The target is a winged helix-turn-helix domain-containing protein from Streptomyces.

Target sequence: MALLLGQTRAAVLHTIAEHPGCSTKELAALVGIAPPSASEHATTLRAAQLIRTVRHRNTALHSPTTLGIALLNTPPSTAQV

Starting antibody Fv, with heavy (HC) and light (LC) chains each numbered sequentially: VH: QVQLVQSGAEVKKPGSSVKVSCKASGYTFTYYYIHWVRQAPGQGLEWIGYIKPSNGRTEYNQKFKDKATITADESTNTAYMELSSLRSEDTAVYYCARYGYNSAYWGQGTLVTVSS VL: DIQMTQSPSTLSASVGDRVTITCSASSSVFRVHWYQQKPGKAPKLLIYTTSNLASGVPARFSGSGSGTEFTLTISSLQPDDFATYYCHQGSSGSYTFGQGTKVEVK

In silico complex, binder last:
């Protein structure tokens, strides 16, 4: 999953799946990145249809899609022994 | 320099209540959930619930829904957990914790002893 | 709620041993975190998101797994590693710990 998305974007997707309805500020603090960076990752994940975002009182709230959940449940494809 | 400092040990009689505090410093209090976890003597860790301090939203383990009440005071950067109708099996160390994606900070623990 | 079951419950080992602890989830989880706890102290994060070392954690610790099966490994046990270990997950808005694995001196 990190190989496909990069480590930070994978962390953002995991965090949204674990805290559905989180704001961009909450997401940034939970991941440990700047708010503009969290916003950029969320925008990319939304464009890929891995999350959905709704606005509530001018606050963006992020939740995972069925596709996002499926991606998080996909085993790593490169680790074979 | 994230710190969670909890209130001191309590000795309580059955049927009473107790309110444990958790004062946070070193970060923006409203950006992280505060979790409460208990550990009975010689036992493992049990998640009690959390609060989102910015709006007071809580979630509870169903086991503790009627036992624990979690609150927060933004003005003092302090979370609270009140345990009601105390019984001897509520004797435990109670921790507050702040999780992030790659980090976890725990309070020092508060021993609550319930004895007749 | 997702139950997390650790194996073994207690493990006797010597310094230098390779130690393996497993954690089984009752249904698929996204990731598992591992904590170390010594008597009288709060838990300390060792591994986050299945396989990433927390800050300051020695490289002899490693984690792996996916779906329902996760493993913590200590490649060469040191005296400081005698402790109780917990797996932990927060999928679907609920948080659960495994029952713990005590690693003790043989």
């Amino acid at each position: 999953m990190a190989l496909l998305l990069g480590q930070t974007r994978a962390a953002v997707l995991h965090t949204i799946a674990e805290h559905p309805g989180c704001s961009t500020k909450e997401l940034a603090a939970l991941v440990g990145i700047a708010p503009p960076s969290a916003s950029e990752h969320a925008t990319t994940l939304r464009a890929a249809q891995l999350i959905r975002t709704v606005r509530h009182r001018n606050t963006a709230l992020h939740s995972p899609t069925t596709l996002g959940i499926a991606l998080l449940n996909t085993p790593p494809s490169t680790a074979q022994v | 320099q994230v710190q969670l400092v909890q209130s001191g040990a309590e000795v309580k009689k059955p049927g009473s209540s107790v309110k444990v505090s958790c004062k946070a410093s070193g970060y923006t209090f409203t950006y992280y959930y505060i979790h409460w976890v208990r550990q009975a003597p010689g036992q493992g860790l049990e998640w009690i619930g959390y609060i989102k301090p910015s709006n007071g939203r809580t979630e509870y383990n169903q086991k503790f829904k009627d036992k624990a009440t979690i609150t927060a005071d933004e003005s003092t950067n302090t979370a609270y957990m009140e345990l009601s109708s105390l019984r001897s099996e509520d004797t435990a160390v109670y921790y507050c914790a702040r999780y992030g994606y790659n980090s976890a900070y725990w309070g020092q623990g508060t021993l609550v002893t319930v004895s007749s | 709620d997702i139950q997390m079951t650790q194996s073994p419950s207690t493990l006797s080992a010597s310094v230098g041993d390779r130690v393996t602890i497993t954690c089984s989830a009752s249904s698929s989880v996204f990731r598992v975190h591992w904590y170390q706890q010594k008597p009288g102290k709060a838990p300390k994060l060792l591994i986050y998101t299945t396989s990433n070392l927390a800050s300051g954690v020695p490289a002899r610790f490693s984690g792996s797994g996916s779906g329902t099966e996760f493993t913590l490994t200590i490649s060469s046990l040191q005296p400081d590693d005698f402790a109780t270990y917990y797996c932990h997950q927060g999928s679907s808005g609920s948080y659960t710990f495994g029952q713990g694995t005590k690693v003790e001196v043989k």

All structures and outcomes below are computed predictions, plausible but untested by experiment.

## Variant 1: HC Y101L

With HC Y101L, the predicted interaction keeps about the strength of the starting design, which is retained. In CDR-H3, tyrosine rests against target A11 and V31, whereas leucine meets T8. LC N52 also reaches target Q7, so gains may offset losses.

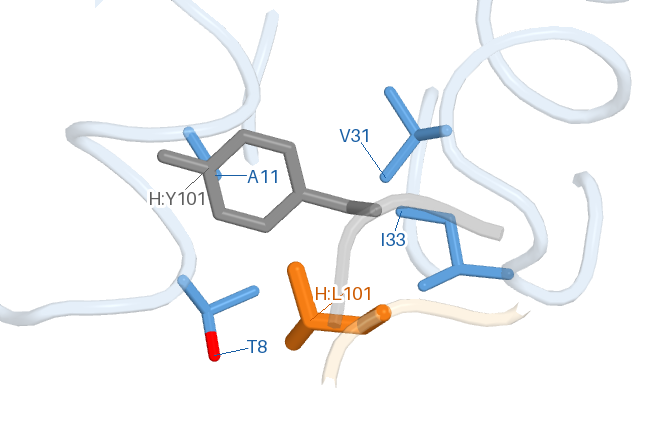
HC Y101L, with the old side chain gray, the new one orange, and target T8, A11 and V31 blue. These views use one predicted model apiece and draw its polar contacts as dashes; a bond that most other predictions lack is treated as absent in the text.

## Variant 2: LC F30L

Given LC F30L, binding is expected to fall short of the starting design. The CDR-L1 phenylalanine covers a nonpolar patch of target A17, I69 and L72. Leucine yields no reliable pose, suggesting that hydrophobicity alone is insufficient here.

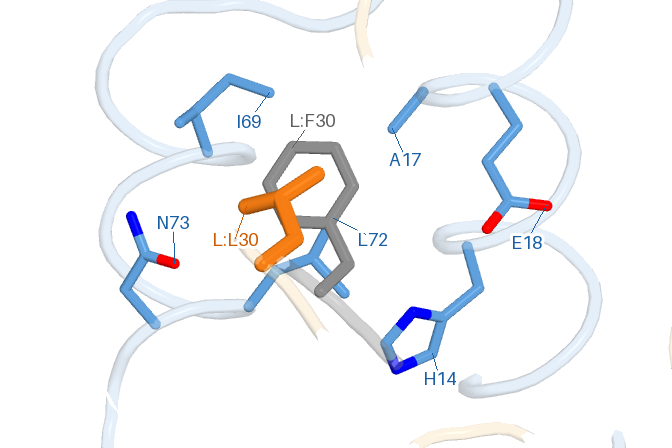
LC F30L beside target A17, I69 and L72.

## Variant 3: HC Y33W, HC G100S, LC G93D

The predicted consequence of these replacements is stronger binding, and all three are carried forward. In CDR-H1, HC Y33 has no stable contact, but the broader tryptophan spans target H19, P20 and C22. HC S100 settles against target L30, which glycine only grazes, and LC D93 in CDR-L3 trades a faint contact with target E18 for one with P20.

The binder also shifts, adding hydrogen bonds from HC K52 to the target G21 backbone, HC S54 to target E26, and LC H33 to target E18. Fuller packing probably helps, though no single replacement can take the credit.

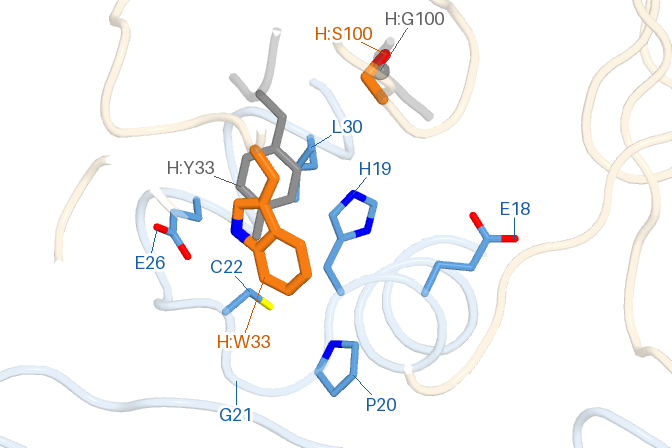
HC Y33W and HC G100S with target H19, P20, C22 and L30.

## Variant 4: HC Y50W, HC S100F, LC Y95F

The modelled interaction loses much strength against the best design so far, variant 3. No dependable pose emerges, so we reason from the old contacts. LC Y95F removes the hydroxyl that can bond to the target E18 backbone, and HC F100 may crowd target L30. HC Y50, in CDR-H2, has no lasting contact to lose.

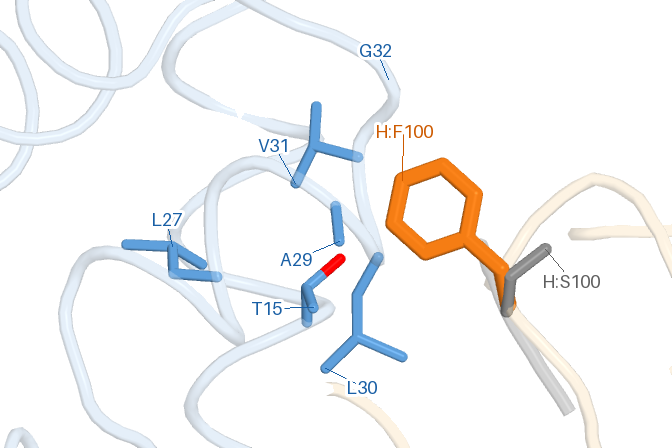
HC S100F, overlaid on the earlier pose, near target L30 and V31.

## Variant 5: HC Y31E, LC T49S, LC G90Y

This variant is expected to fall far short of variant 3 in binding. Its placement is uncertain, but HC E31 substitutes an acid for a ring lying on target K25 and A29, near the acidic E26. LC T49 and LC G90 only brush target H14 and E18, respectively, so their old contacts explain little.

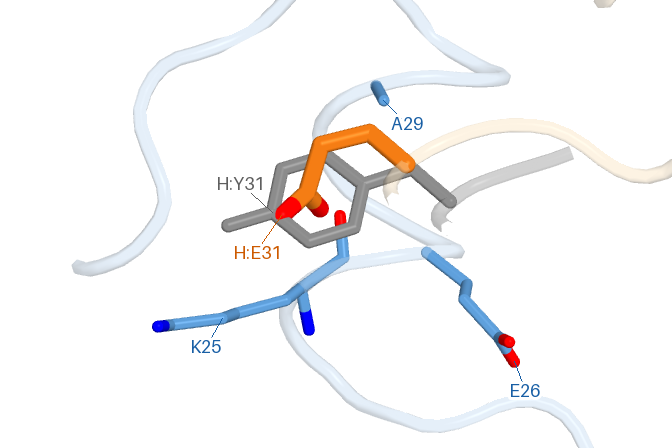
HC Y31E beside target K25, E26 and A29.

## Variant 6: HC Y31K, HC Y32F, HC W33F

The computed consequence is greatly weakened binding relative to variant 3. The new CDR-H1 contacts cannot be assigned. However, HC F32 lacks the hydroxyl for bonding to the target A29 backbone, HC F33 offers less surface to target H19, P20 and C22, and HC K31 may repel target K25.

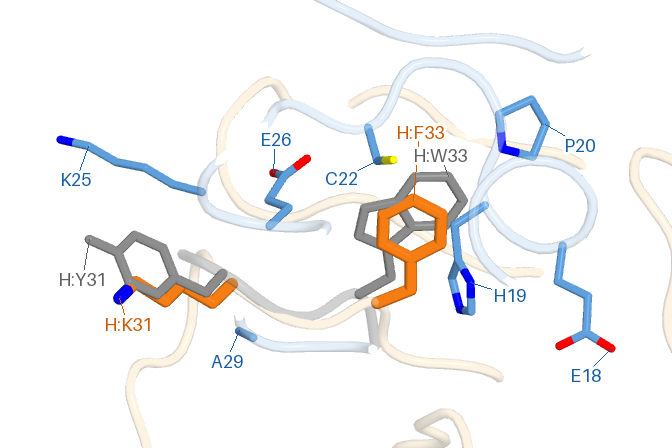
HC W33F and HC Y31K with target H19, P20, C22 and K25.

## Variant 7: LC F30Q, LC G90W, LC S91R

The predicted interaction loses strength against variant 3. LC F30 touches target A17, L72 and N73, while glutamine keeps only L72. LC W90 leans on target E18, and LC R91 finds no consistent partner. As the binder shifts, HC Y101 gains target H14, but HC W33 loses target C22 and LC Y95 loses its hydrogen bond. The losses apparently outweigh the gains.

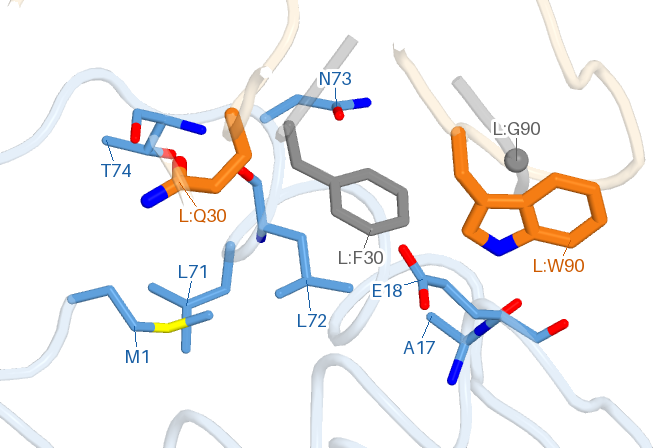
LC F30Q and LC G90W with target A17, E18, L72 and N73.

## Variant 8: HC S100L, LC S92I

Given this pair, expected binding falls well below that of variant 3. No clear pose results. Leucine may be too bulky beside target L30, and the branched isoleucine may disturb the backbone-to-backbone hydrogen bond between LC S92 and target A17.

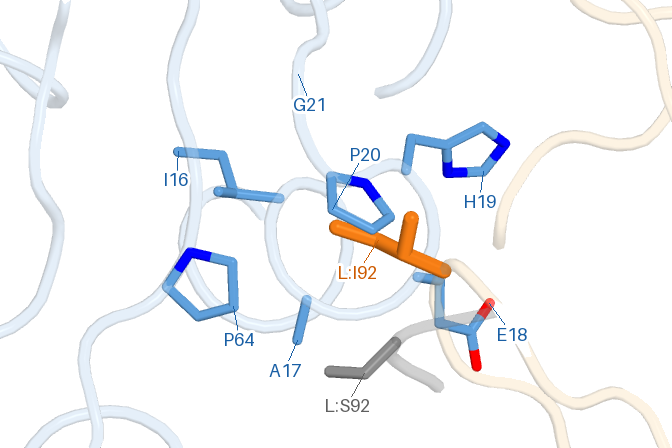
LC S92I, overlaid on the earlier pose, near target A17 and E18.

## Variant 9: HC Y31Q, HC Y32F, HC S100H

The predicted result is much weaker binding than in variant 3. The three original residues together cover target K25, A29 and L30. Without a trustworthy new pose, plausible causes include the missing HC Y32 hydroxyl and a larger side chain at HC position 100.

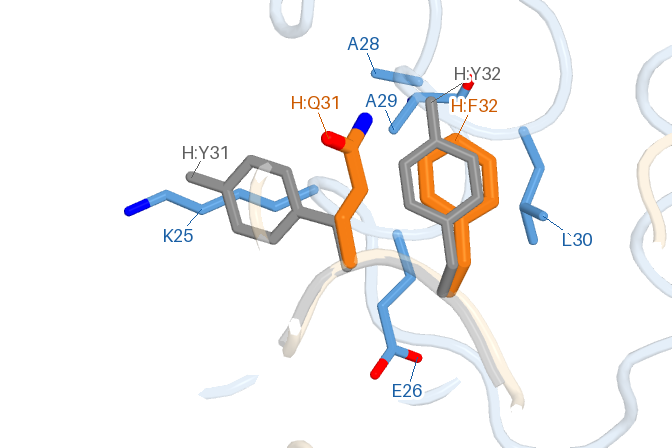
HC Y31Q and HC Y32F, overlaid on the earlier pose, near target K25, A29 and L30.

## Variant 10: HC K52T, LC S91Y

The modelled interaction gains greatly in strength over variant 3, making this the best design so far. In CDR-H2, HC K52T gives up a hydrogen bond to the target G21 backbone and only skims E26. LC Y91 makes slight contact with target A17.

Elsewhere, HC W33 gains a hydrogen bond to target E26 and HC R57 one to the target P20 backbone, while LC R31 loses its salt bridge with target E18. The shorter threonine may let its neighbours settle, but the two replacements are not tested separately.

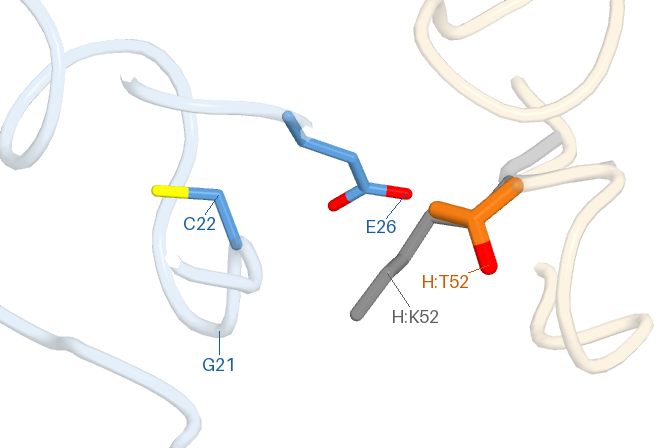
HC K52T beside target G21, C22 and E26.

## Variant 11: HC Y32R, HC S100N

With these replacements, binding is expected to fall far short of variant 10. Both original residues lie against target L30, and HC Y32 also bonds to the target A29 backbone. The new arrangement is unresolved, but charged arginine and polar asparagine may suit this nonpolar helix surface poorly.

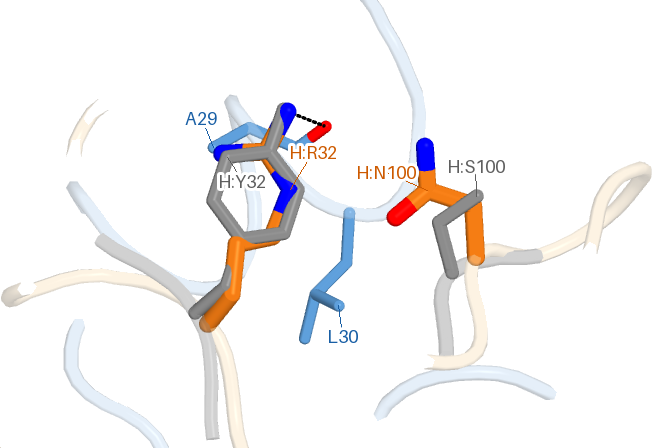
HC Y32R and HC S100N with target A29 and L30.

## Variant 12: HC W33L, HC R57Y, LC Y91G

The computed consequence is sharply weakened binding against variant 10, with no convincing pose. Leucine cannot reproduce tryptophan's broad packing or its hydrogen bond to target E26, and tyrosine may miss the target P20 backbone that arginine reaches. Glycine removes the side chain near target A17.

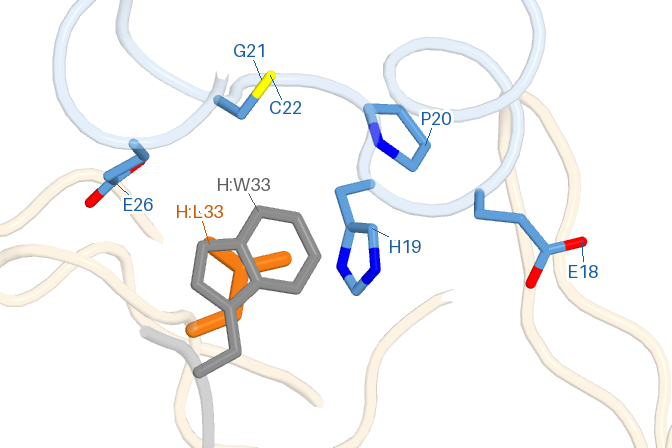
HC W33L beside target H19, P20, C22 and E26.

## Variant 13: HC R57S

With HC R57S alone, the predicted interaction loses much of the strength of variant 10. Serine makes no stable contact, so the hydrogen bond to the target P20 backbone disappears, and HC W33 also loses its packing on that proline. The long arginine probably both anchors this target loop and holds it against the tryptophan.

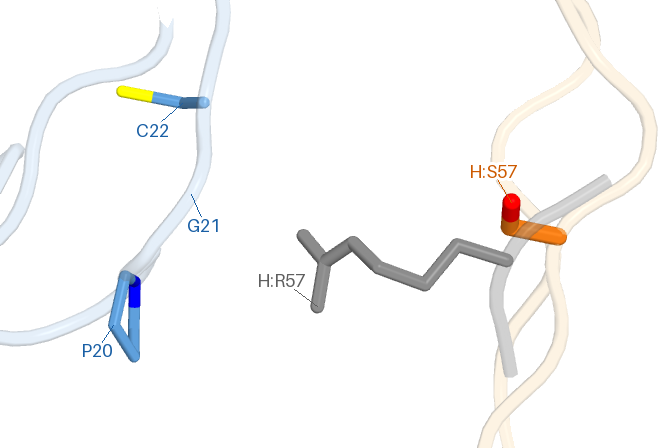
HC R57S beside target P20, G21 and C22.

## Variant 14: LC F30P

Given LC F30P, the variant is expected to surpass variant 10 in binding, and it becomes the best design so far. LC F30 contacts target H14 and L72, and its backbone bonds to target N73. Proline instead nestles against L72 and N73, while LC R31 gains a hydrogen bond to the target L72 backbone. Since leucine fared worse in the starting design, proline's advantage may lie in constraining the loop.

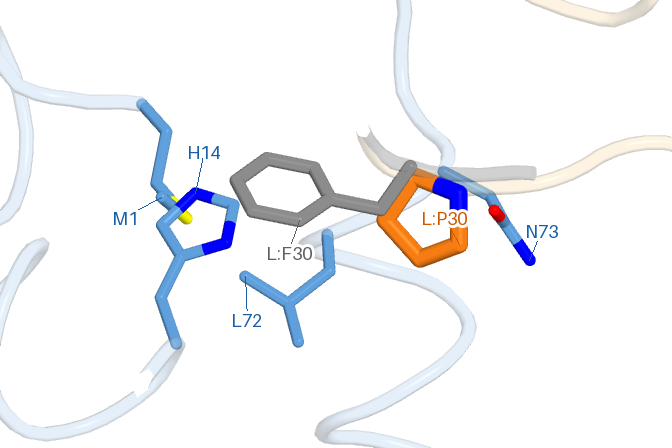
LC F30P beside target H14, L72 and N73.

## Variant 15: HC W33Y, LC Y91S, LC Y95S

The predicted effect is far weaker binding than in variant 14. In that design, LC Y91 bonds to target H14 and covers A17 and E18, while LC Y95 bonds to the target E18 backbone. The new pose is uncertain, but serines probably cannot reach as far, and HC Y33 made no stable contact in the starting design.

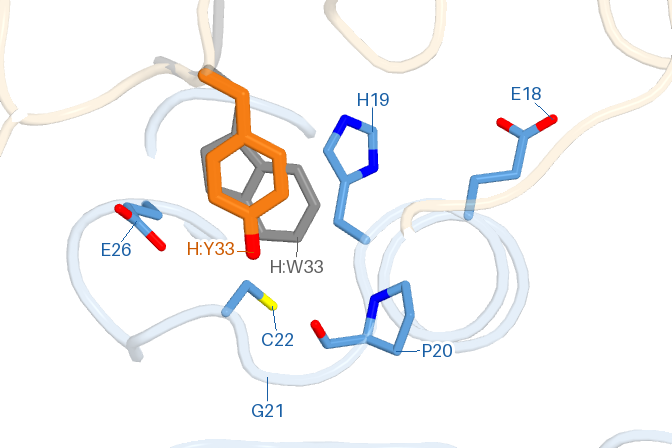
HC W33Y, overlaid on the earlier pose, near target H19, P20, C22 and E26.

## Variant 16: HC Y31N, LC S28G

The modelled interaction roughly keeps the strength of variant 14, and neither replacement is adopted. HC N31 retains target A29 but loses K25, and LC G28 grazes target N73 as serine does. LC R31 loses its bond to target L72, suggesting that this bond is dispensable.

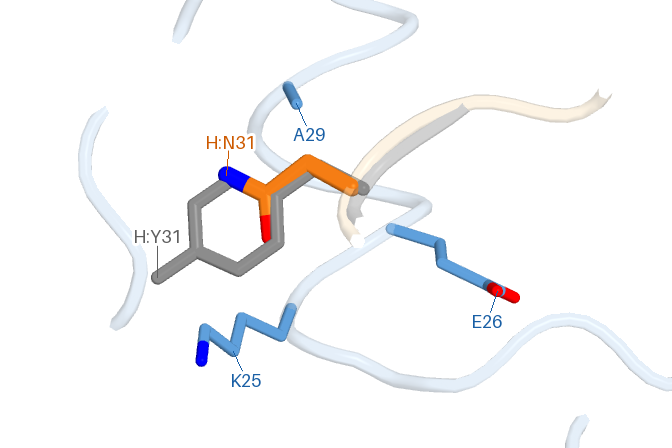
HC Y31N beside target K25, E26 and A29.

## What the predictions favor

The best design overall is variant 14, predicted to bind far better than the start. It carries HC Y33W, K52T and G100S, with LC F30P, S91Y and G93D.

Final sequence: VH: QVQLVQSGAEVKKPGSSVKVSCKASGYTFTYYWIHWVRQAPGQGLEWIGYITPSNGRTEYNQKFKDKATITADESTNTAYMELSSLRSEDTAVYYCARYSYNSAYWGQGTLVTVSS VL: DIQMTQSPSTLSASVGDRVTITCSASSSVPRVHWYQQKPGKAPKLLIYTTSNLASGVPARFSGSGSGTEFTLTISSLQPDDFATYYCHQGYSDSYTFGQGTKVEVK

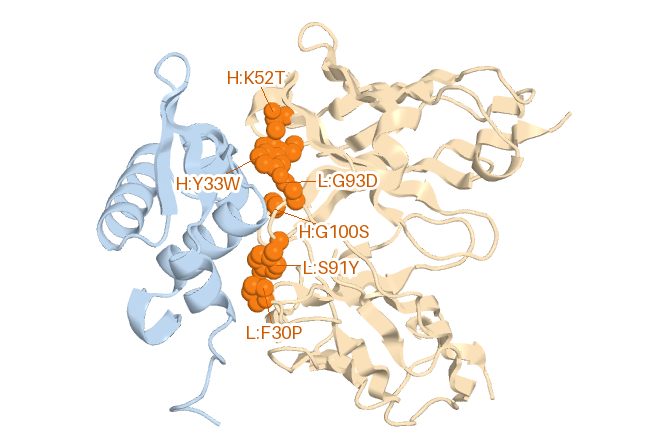
The final complex, with the target pale blue, the binder pale orange, and side chains that differ from the start as orange spheres.

Around target H19 to C22 and E26, the predictions favor a broad, hydrogen-bonding ring at HC W33 and a long donor at HC R57, with small polar HC T52 and S54 nearby. Target A29 and L30 suit the hydroxyl-bearing ring of HC Y32 and the compact HC S100, while HC Y101 adds a backbone bond. Target H14, A17 and E18 are met by the polar aromatics LC H33, Y91 and Y95, and target L72 and N73 by the rigid LC P30.

HC positions 31 and 101 appear to tolerate some change. Single replacements argue against serine at HC 57 and leucine at LC 30. Combined replacements argue, less directly, against enlarging HC S100, shrinking HC W33, or replacing the tyrosines at HC 32, LC 91 and LC 95.